# Minibinder variants against phosphocarrier protein HPr

The target was the phosphocarrier protein HPr from Bacillota.

Target sequence: MIEKTIVIQLASGLHARPASDFVQLANKFKAEIYLQKGEKHVNAKSILSLLALAATKGSSVTLQCNGEDESLAVEMLSEFLNKQEDGERP

Starting binder sequence: SKMALILRLVFELIAYARELLEAVQKSKRYPKEIRRLRKEVEKIEREAKEREARLSEPVTAEEIERFRADMASRLLSAFTSLTAIVKAIL

In silico complex, binder last:
Amino acid sequence: MIEKTIVIQLASGLHARPASDFVQLANKFKAEIYLQKGEKHVNAKSILSLLALAATKGSSVTLQCNGEDESLAVEMLSEFLNKQEDGERP
Amino acid sequence: SKMALILRLVFELIAYARELLEAVQKSKRYPKEIRRLRKEVEKIEREAKEREARLSEPVTAEEIERFRADMASRLLSAFTSLTAIVKAIL
């Protein structure tokens, strides 16, 4: 299991569009994937659970990945959360 | 209430799904798959509205979780298909 704490840089946080994209990416991995914000601990493969986390830009979240592809999952998902996504949609 | 929060999040995701549907319909590619997805989103919306109309009724924790899980699974499936179509049109 690998844990990594990330400060979310996404301009909209984990709102509908980035939440959908994050969950779709998370579901490509075989590892179990969770996000924690404060006392809330949610399955990152569940879109409504992830959205309910209400993580905004600047939120500190802990990404937890456990499985055979946990290292790649941590790398790609943490990179996603460190992105400023608004620049791709003119 | 918990059910009211879930419904608000479901409607937020439905709105995003409709945006994706409008975008992919303009290409006039994959019309059969887009029609199928539009009907599924419409069905999800009808079911959410019917549940919202019954918000004054008592609801068990089990019913809340069953509704949340059903909506999350179906919405994620729709987004997965819509995202694949968006990528194919690019």
């Amino acid at each position: 299991m690998i844990e990594k704490t990330i400060v979310i840089q996404l301009a909209s946080g984990l709102h509908a569009r980035p939440a959908s994209d994050f969950v779709q990416l998370a579901n490509k991995f075989k590892a179990e994937i969770y996000l924690q914000k404060g006392e809330k601990h949610v399955n990152a493969k569940s879109i409504l659970s992830l959205l309910a986390l209400a993580a905004t830009k600047g939120s500190s979240v802990t990404l937890q990945c456990n499985g055979e592809d946990e290292s790649l999952a941590v790398e790609m998902l943490s990179e996603f959360l460190n992105k400023q996504e608004d620049g791709e949609r003119p | 209430s918990k059910m009211a929060l879930i419904l608000r999040l479901v409607f937020e995701l439905i709105a995003y799904a409709r945006e994706l549907l409008e975008a992919v319909q303009k290409s006039k590619r994959y019309p059969k798959e887009i029609r199928r997805l539009r009907k599924e989103v419409e069905k999800i919306e009808r079911e959410a509205k019917e549940r919202e109309a019954r918000l004054s009724e008592p609801v068990t924790a089990e019913e809340i979780e069953r509704f949340r899980a059903d909506m999350a699974s179906r919405l994620l499936s729709a987004f997965t298909s819509l995202t694949a179509i968006v990528k194919a049109i690019l």

All structures and binding changes described here came from computational modelling of the interface, and none was measured.

## Round 1: R68A

R68, on binder helix 3, was replaced with alanine. The arginine had hydrogen-bonded to target S46 and S49 and rested against L48. Set against the current lead, at this point the starting design, the variant was predicted to bind far more weakly. It could not be placed reliably on the target, probably because alanine can neither reach the serines nor bond to them.

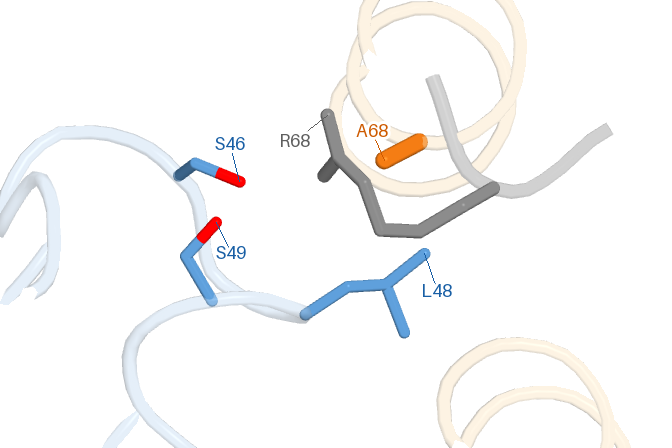
R68A beside target S46, L48 and S49, with the old side chain in gray, the new one in orange and target residues in blue. The close-ups each come from a single predicted structure, whose polar contacts are dashed; the text counts only contacts that most of the models share.

## Round 2: F79Y

Binder F79, which lay against target S20 and I47 from helix 3, became tyrosine. The predicted result was a large loss of binding relative to the current lead. No dependable model of the complex emerged. Tyrosine adds only a hydroxyl, so the site may have lacked room for a longer ring with a polar tip.

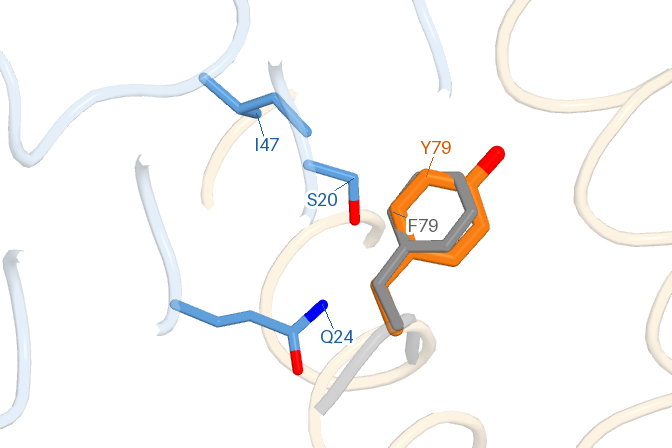
F79Y laid onto the earlier design's pose, with target S20, Q24 and I47.

## Round 3: T80S

T80, on binder helix 3, only grazed target Q24. When T80S was introduced, the modelled complex was far weaker than that of the current lead, and its geometry was uncertain. Serine lacks a methyl group that threonine has, but so light a contact did not explain so large a loss.

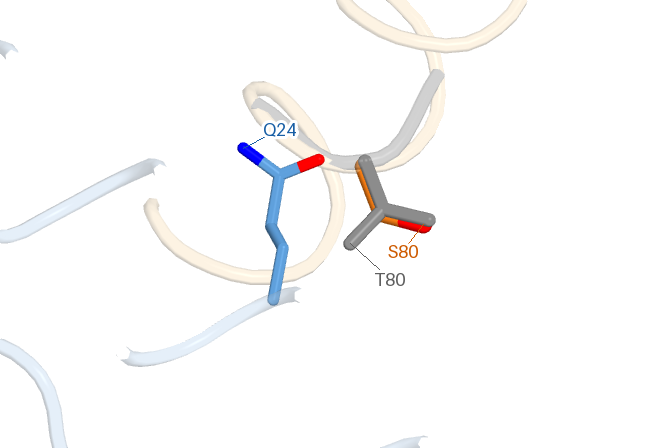
T80S superimposed on the earlier design's pose, next to target Q24.

## Round 4: T80Y

The same binder threonine, at the edge of target Q24, was replaced with tyrosine. Once T80Y was made, the binder was expected to grip HPr far more loosely than the current lead did. No convincing bound arrangement was found. The ring may have crowded Q24, although bulk could not account for the similar result with serine.

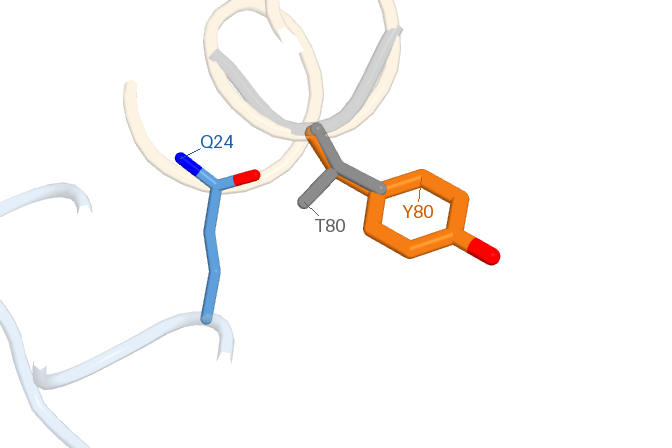
T80Y laid onto the earlier design's pose, next to target Q24.

## Round 5: A72L

Binder A72, on helix 3, sat against target L48 and was replaced with leucine. For this variant, predicted binding deteriorated sharply from that of the current lead. The binder took up no well-defined position, which suggested that extra hydrocarbon fitted poorly here despite the neighbouring target leucine.

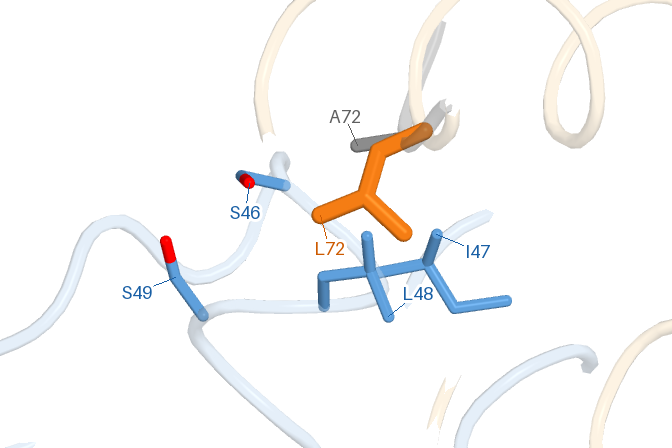
A72L overlaid on the earlier design's pose, with target S46, I47, L48 and S49.

## Round 6: L13F

L13, on binder helix 1, nestled among target A16, I47, L48 and L51. Following its replacement with phenylalanine, the complex showed severely impaired computed binding compared with the current lead. The model gave no trustworthy contacts. In this version of the binder, a rigid ring may have been hard to accommodate on the hydrophobic patch.

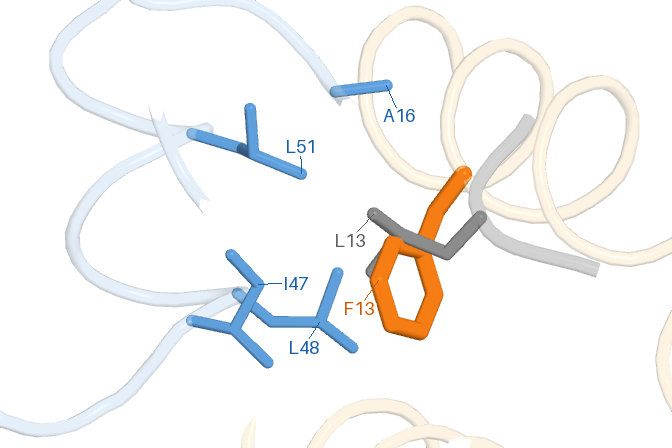
L13F among target A16, I47, L48 and L51.

## Round 7: L76W

Tryptophan replaced binder L76, a helix 3 residue that touched target V23. Compared with the current lead, the variant's predicted binding was far inferior. Its placement on HPr remained unresolved, plausibly because the indole was too large for the space that leucine had occupied.

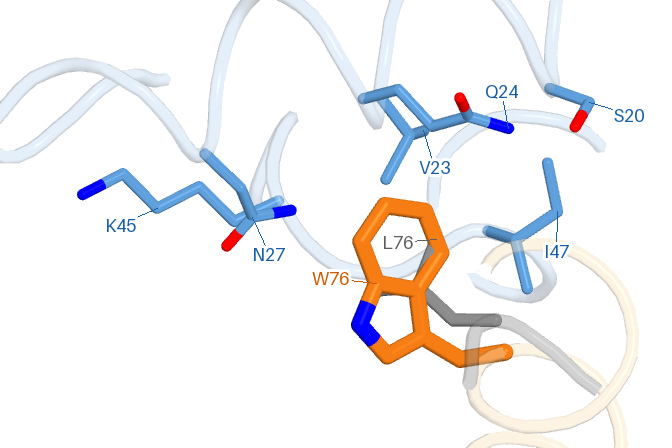
L76W with target S20, V23, Q24, N27, K45 and I47.

## Round 8: F79L

Binder F79, whose ring met target S20 and I47, was replaced with leucine. The result was a large predicted gain in binding over the current lead, and F79L was carried forward.

L79 only brushed target S20, Q24 and I47, while binder L76 gained a contact with I47. Since the new residue itself touched the target less firmly, the benefit probably came from removing an awkward ring and letting helix 3 settle better. That reading also fitted the loss with tyrosine.

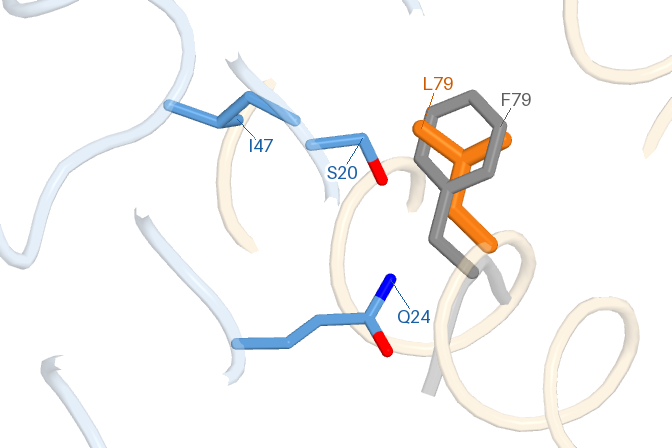
F79L facing target S20, Q24 and I47.

## Round 9: L90Q

L90, in the loop at the binder's C terminus, had no stable contact with the target. When L90Q was introduced, the modelled complex was far tighter than that of the current lead, and the replacement was kept alongside F79L.

Q90 made no lasting contact either, so the interface did not explain the gain. A polar side chain may simply have suited the end of the chain better than a hydrophobic one.

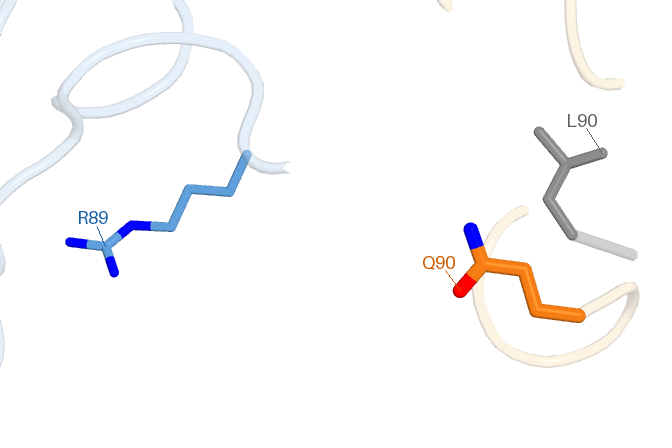
L90Q shown with target R89.

## Round 10: A72E

Binder A72, resting on target L48, became glutamate. With this replacement, the binder was predicted to grip HPr more tightly than the current lead did, and A72E joined F79L and L90Q.

E72 lay against target S46 and L48 and hydrogen-bonded to S46 and to the backbone of I47 and L48. Binder R68, meanwhile, lost its packing against L48. Target I47 and L48 begin a helix, where backbone NH groups lack their usual partners. A carboxylate can cap such a helix end, which was the likely advantage of glutamate over alanine and leucine.

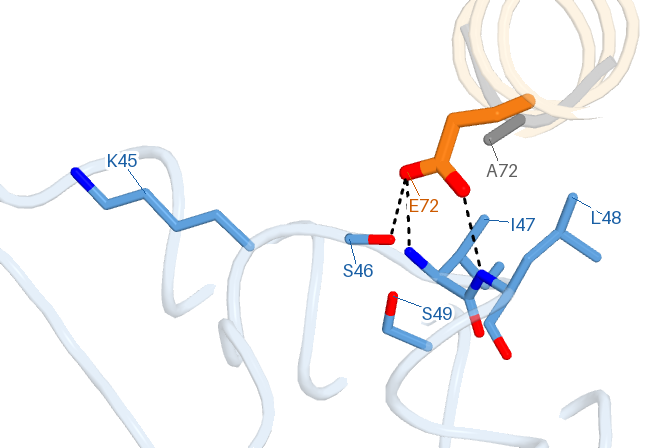
A72E beside target K45, S46, I47, L48 and S49.

## Round 11: E72W

Tryptophan took the place of binder E72, which had bonded to target S46 and the backbone of I47 and L48. For this variant, computed binding fell far below that of the current lead, and no reliable complex was obtained. An indole cannot accept hydrogen bonds as a carboxylate does, and its bulk probably obstructed the helix end.

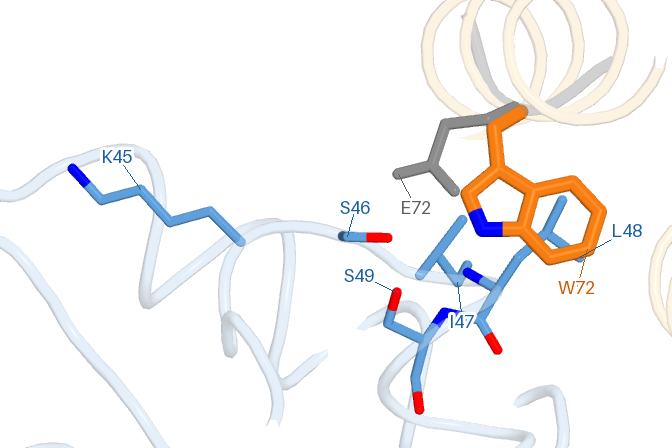
E72W laid onto the earlier design's pose, with target K45, S46, I47, L48 and S49.

## Round 12: L79V

Binder L79, in light contact with target S20, Q24 and I47, was shortened to valine. Following L79V, the complex showed poorer predicted binding than the current lead.

V79 still skimmed S20 and Q24 but no longer reached I47. Binder L76 and T80 gained contacts with target I47 and Q24, respectively. However, binder L13 left target A16, and hydrogen bonds were lost from binder E72 to the target L48 backbone and from binder T83 to target Q24. The short, β-branched side chain may have shifted the seating of the whole binder.

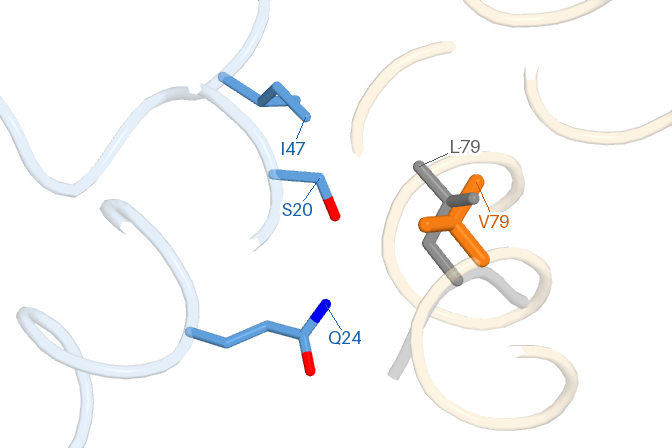
L79V facing target S20, Q24 and I47.

## Round 13: L9F

L9, on binder helix 1, leaned on target L51 and A52 and was replaced with phenylalanine. Set against the current lead, the variant had inferior predicted binding. F9 kept both partners, but binder E72 lost its hydrogen bond to the backbone of target I47. The larger ring apparently added no new partner while disturbing the helix cap from a distance.

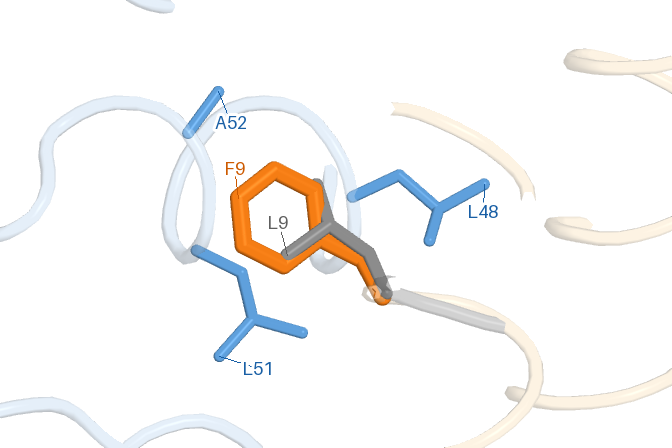
L9F with target L48, L51 and A52.

## Round 14: E72L

Binder E72, the hydrogen-bond partner of target S46, I47 and L48, was replaced with leucine. The computed result was a large loss of binding relative to the current lead, with no clear bound orientation. Leucine is close to glutamate in size, so this pointed to a need for the carboxylate, in keeping with round 5.

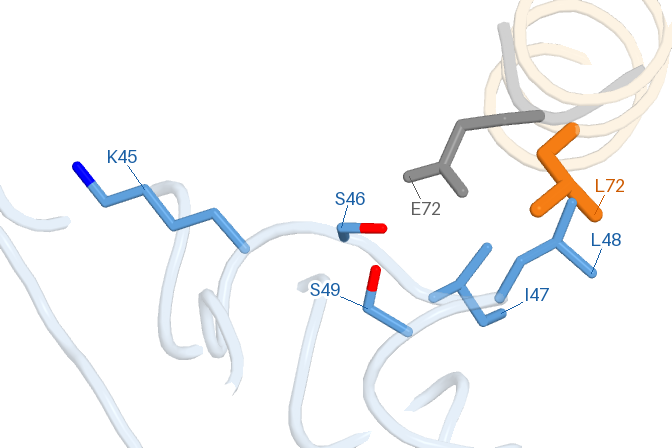
E72L superimposed on the earlier design's pose, with target K45, S46, I47, L48 and S49.

## Round 15: Y16Q

Binder Y16, on helix 1, covered target A16, R17 and S20. When Y16Q was introduced, the predicted complex was far weaker than that of the current lead.

Q16 still met target A16 and R17, but not S20. Binder E12 lost both its packing and its backbone hydrogen bond with target A16, and binder E72 lost its bond to the target L48 backbone. The broad tyrosine ring probably steadied helix 1 on the target in a way that a narrow, flexible glutamine could not.

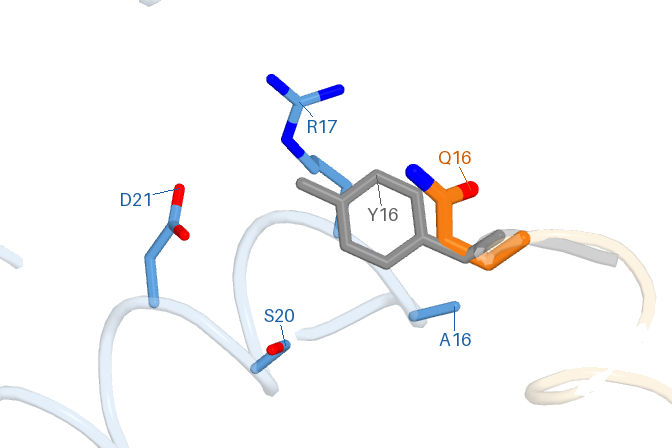
Y16Q against target A16, R17, S20 and D21.

## Round 16: L79N

Asparagine replaced binder L79, which had lightly touched target S20, Q24 and I47. Once L79N was made, the binder was expected to hold HPr far more loosely than the current lead did.

N79 grazed S20 and Q24 and missed I47. Binder T80 now packed against target Q24 in place of binder T83, and binder L13 lost target A16. Valine had also fallen short of I47, so the heavier penalty may have reflected a polar amide in a partly hydrophobic site.

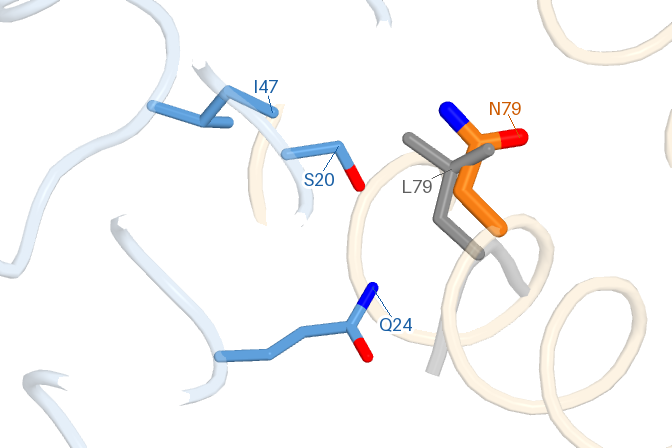
L79N facing target S20, Q24 and I47.

## Round 17: L75N

L75, on binder helix 3, made no persistent contact with the target and was replaced with asparagine. Predicted binding stayed about level with the current lead, and the replacement was not kept. N75 did not engage HPr either. Binder L76 gained target I47 while binder L13 lost target A16, small shifts that may have offset each other.

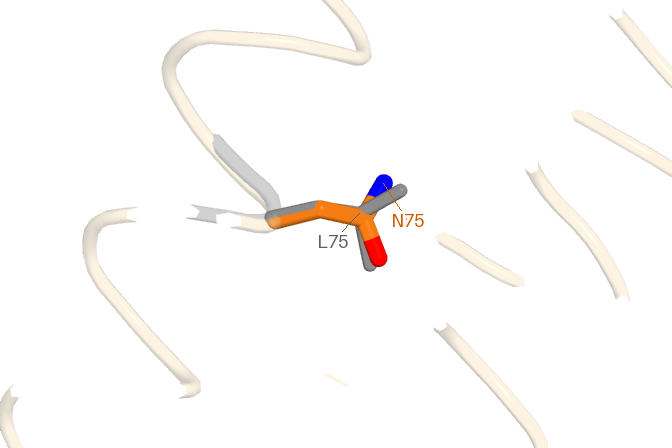
L75N, with no target residue close enough to be drawn.

## Round 18: L13F

Binder L13, still among target A16, I47, L48 and L51, was again replaced with phenylalanine, now in the presence of A72E, F79L and L90Q. The complex showed essentially unchanged modelled binding relative to the current lead, so leucine stayed.

F13 kept those partners and added target S20. Binder L9, E12 and L76 gained contacts with target L48, L51 and I47, respectively, but E12 lost its packing and backbone hydrogen bond with target A16. Gains and losses seemed to cancel. The contrast with round 6 suggested that tolerance of the ring depended on the rest of the binder, though no single replacement could be credited.

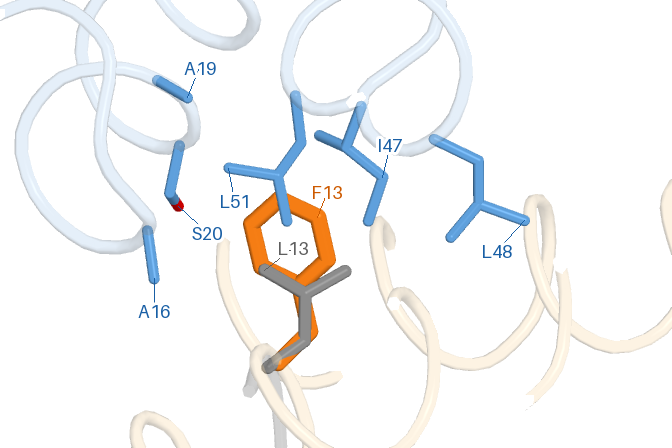
L13F among target A16, A19, S20, I47, L48 and L51.

## Round 19: E72F

Phenylalanine replaced binder E72, which had bonded to target S46 and the backbone of I47 and L48. Against the current lead, the variant's predicted binding was far inferior, and its position on HPr was uncertain. As with tryptophan and leucine, the likely cause was hydrophobic bulk facing backbone groups that needed a hydrogen-bond acceptor.

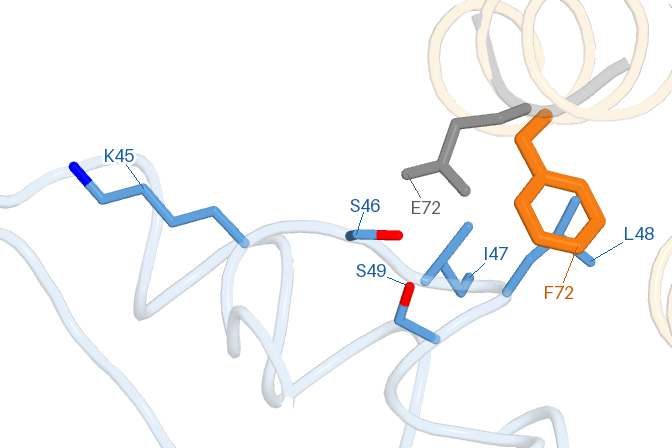
E72F overlaid on the earlier design's pose, with target K45, S46, I47, L48 and S49.

## The final design and what HPr wants from a binder

The best design was that of round 10, which carried A72E, F79L and L90Q and was predicted to bind far better than the starting design.

Final binder sequence: SKMALILRLVFELIAYARELLEAVQKSKRYPKEIRRLRKEVEKIEREAKEREARLSEPVTAEEIERFRADMESRLLSALTSLTAIVKAIQ

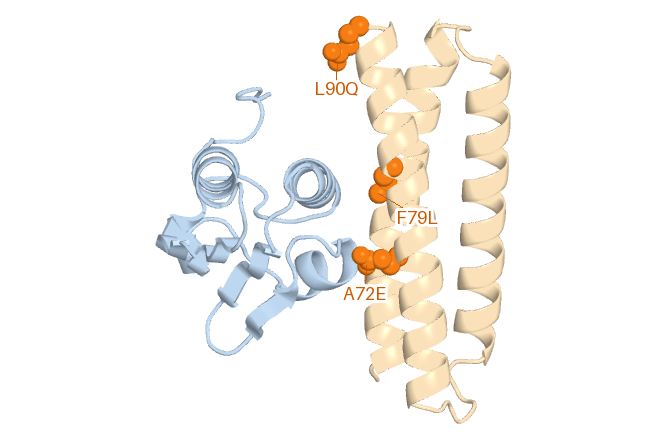
The whole final complex, with the target in pale blue, the binder in pale orange and the side chains that differ from the start as orange spheres.

On binder helix 1, the predictions favored aliphatic L9, V10 and L13 over the hydrophobic patch of target A16, I47, L48, L51 and A52. They also favored an aromatic Y16 across target A16, R17 and S20, with binder E12 bonding to the target backbone nearby.

On helix 3, they favored glutamate at 72 to cap the target helix beginning at I47, and leucines at 76 and 79, near target V23 and I47. Position 79 was selective, since larger, shorter and polar side chains all did worse. Binder T83 supplied a hydrogen bond to target Q24. Binder R68 and T80 mattered in the starting design, although neither was among the final design's main contacts, and glutamine was preferred at 90 for reasons the contacts did not reveal.

The predictions argued against large hydrophobic residues at binder position 72, and against aromatic rings at 9, 76, 79 and 80. A ring at 13 was neutral at best. Overall, they favored moderately sized side chains on HPr's hydrophobic patch and a hydrogen-bond acceptor at its exposed helix end.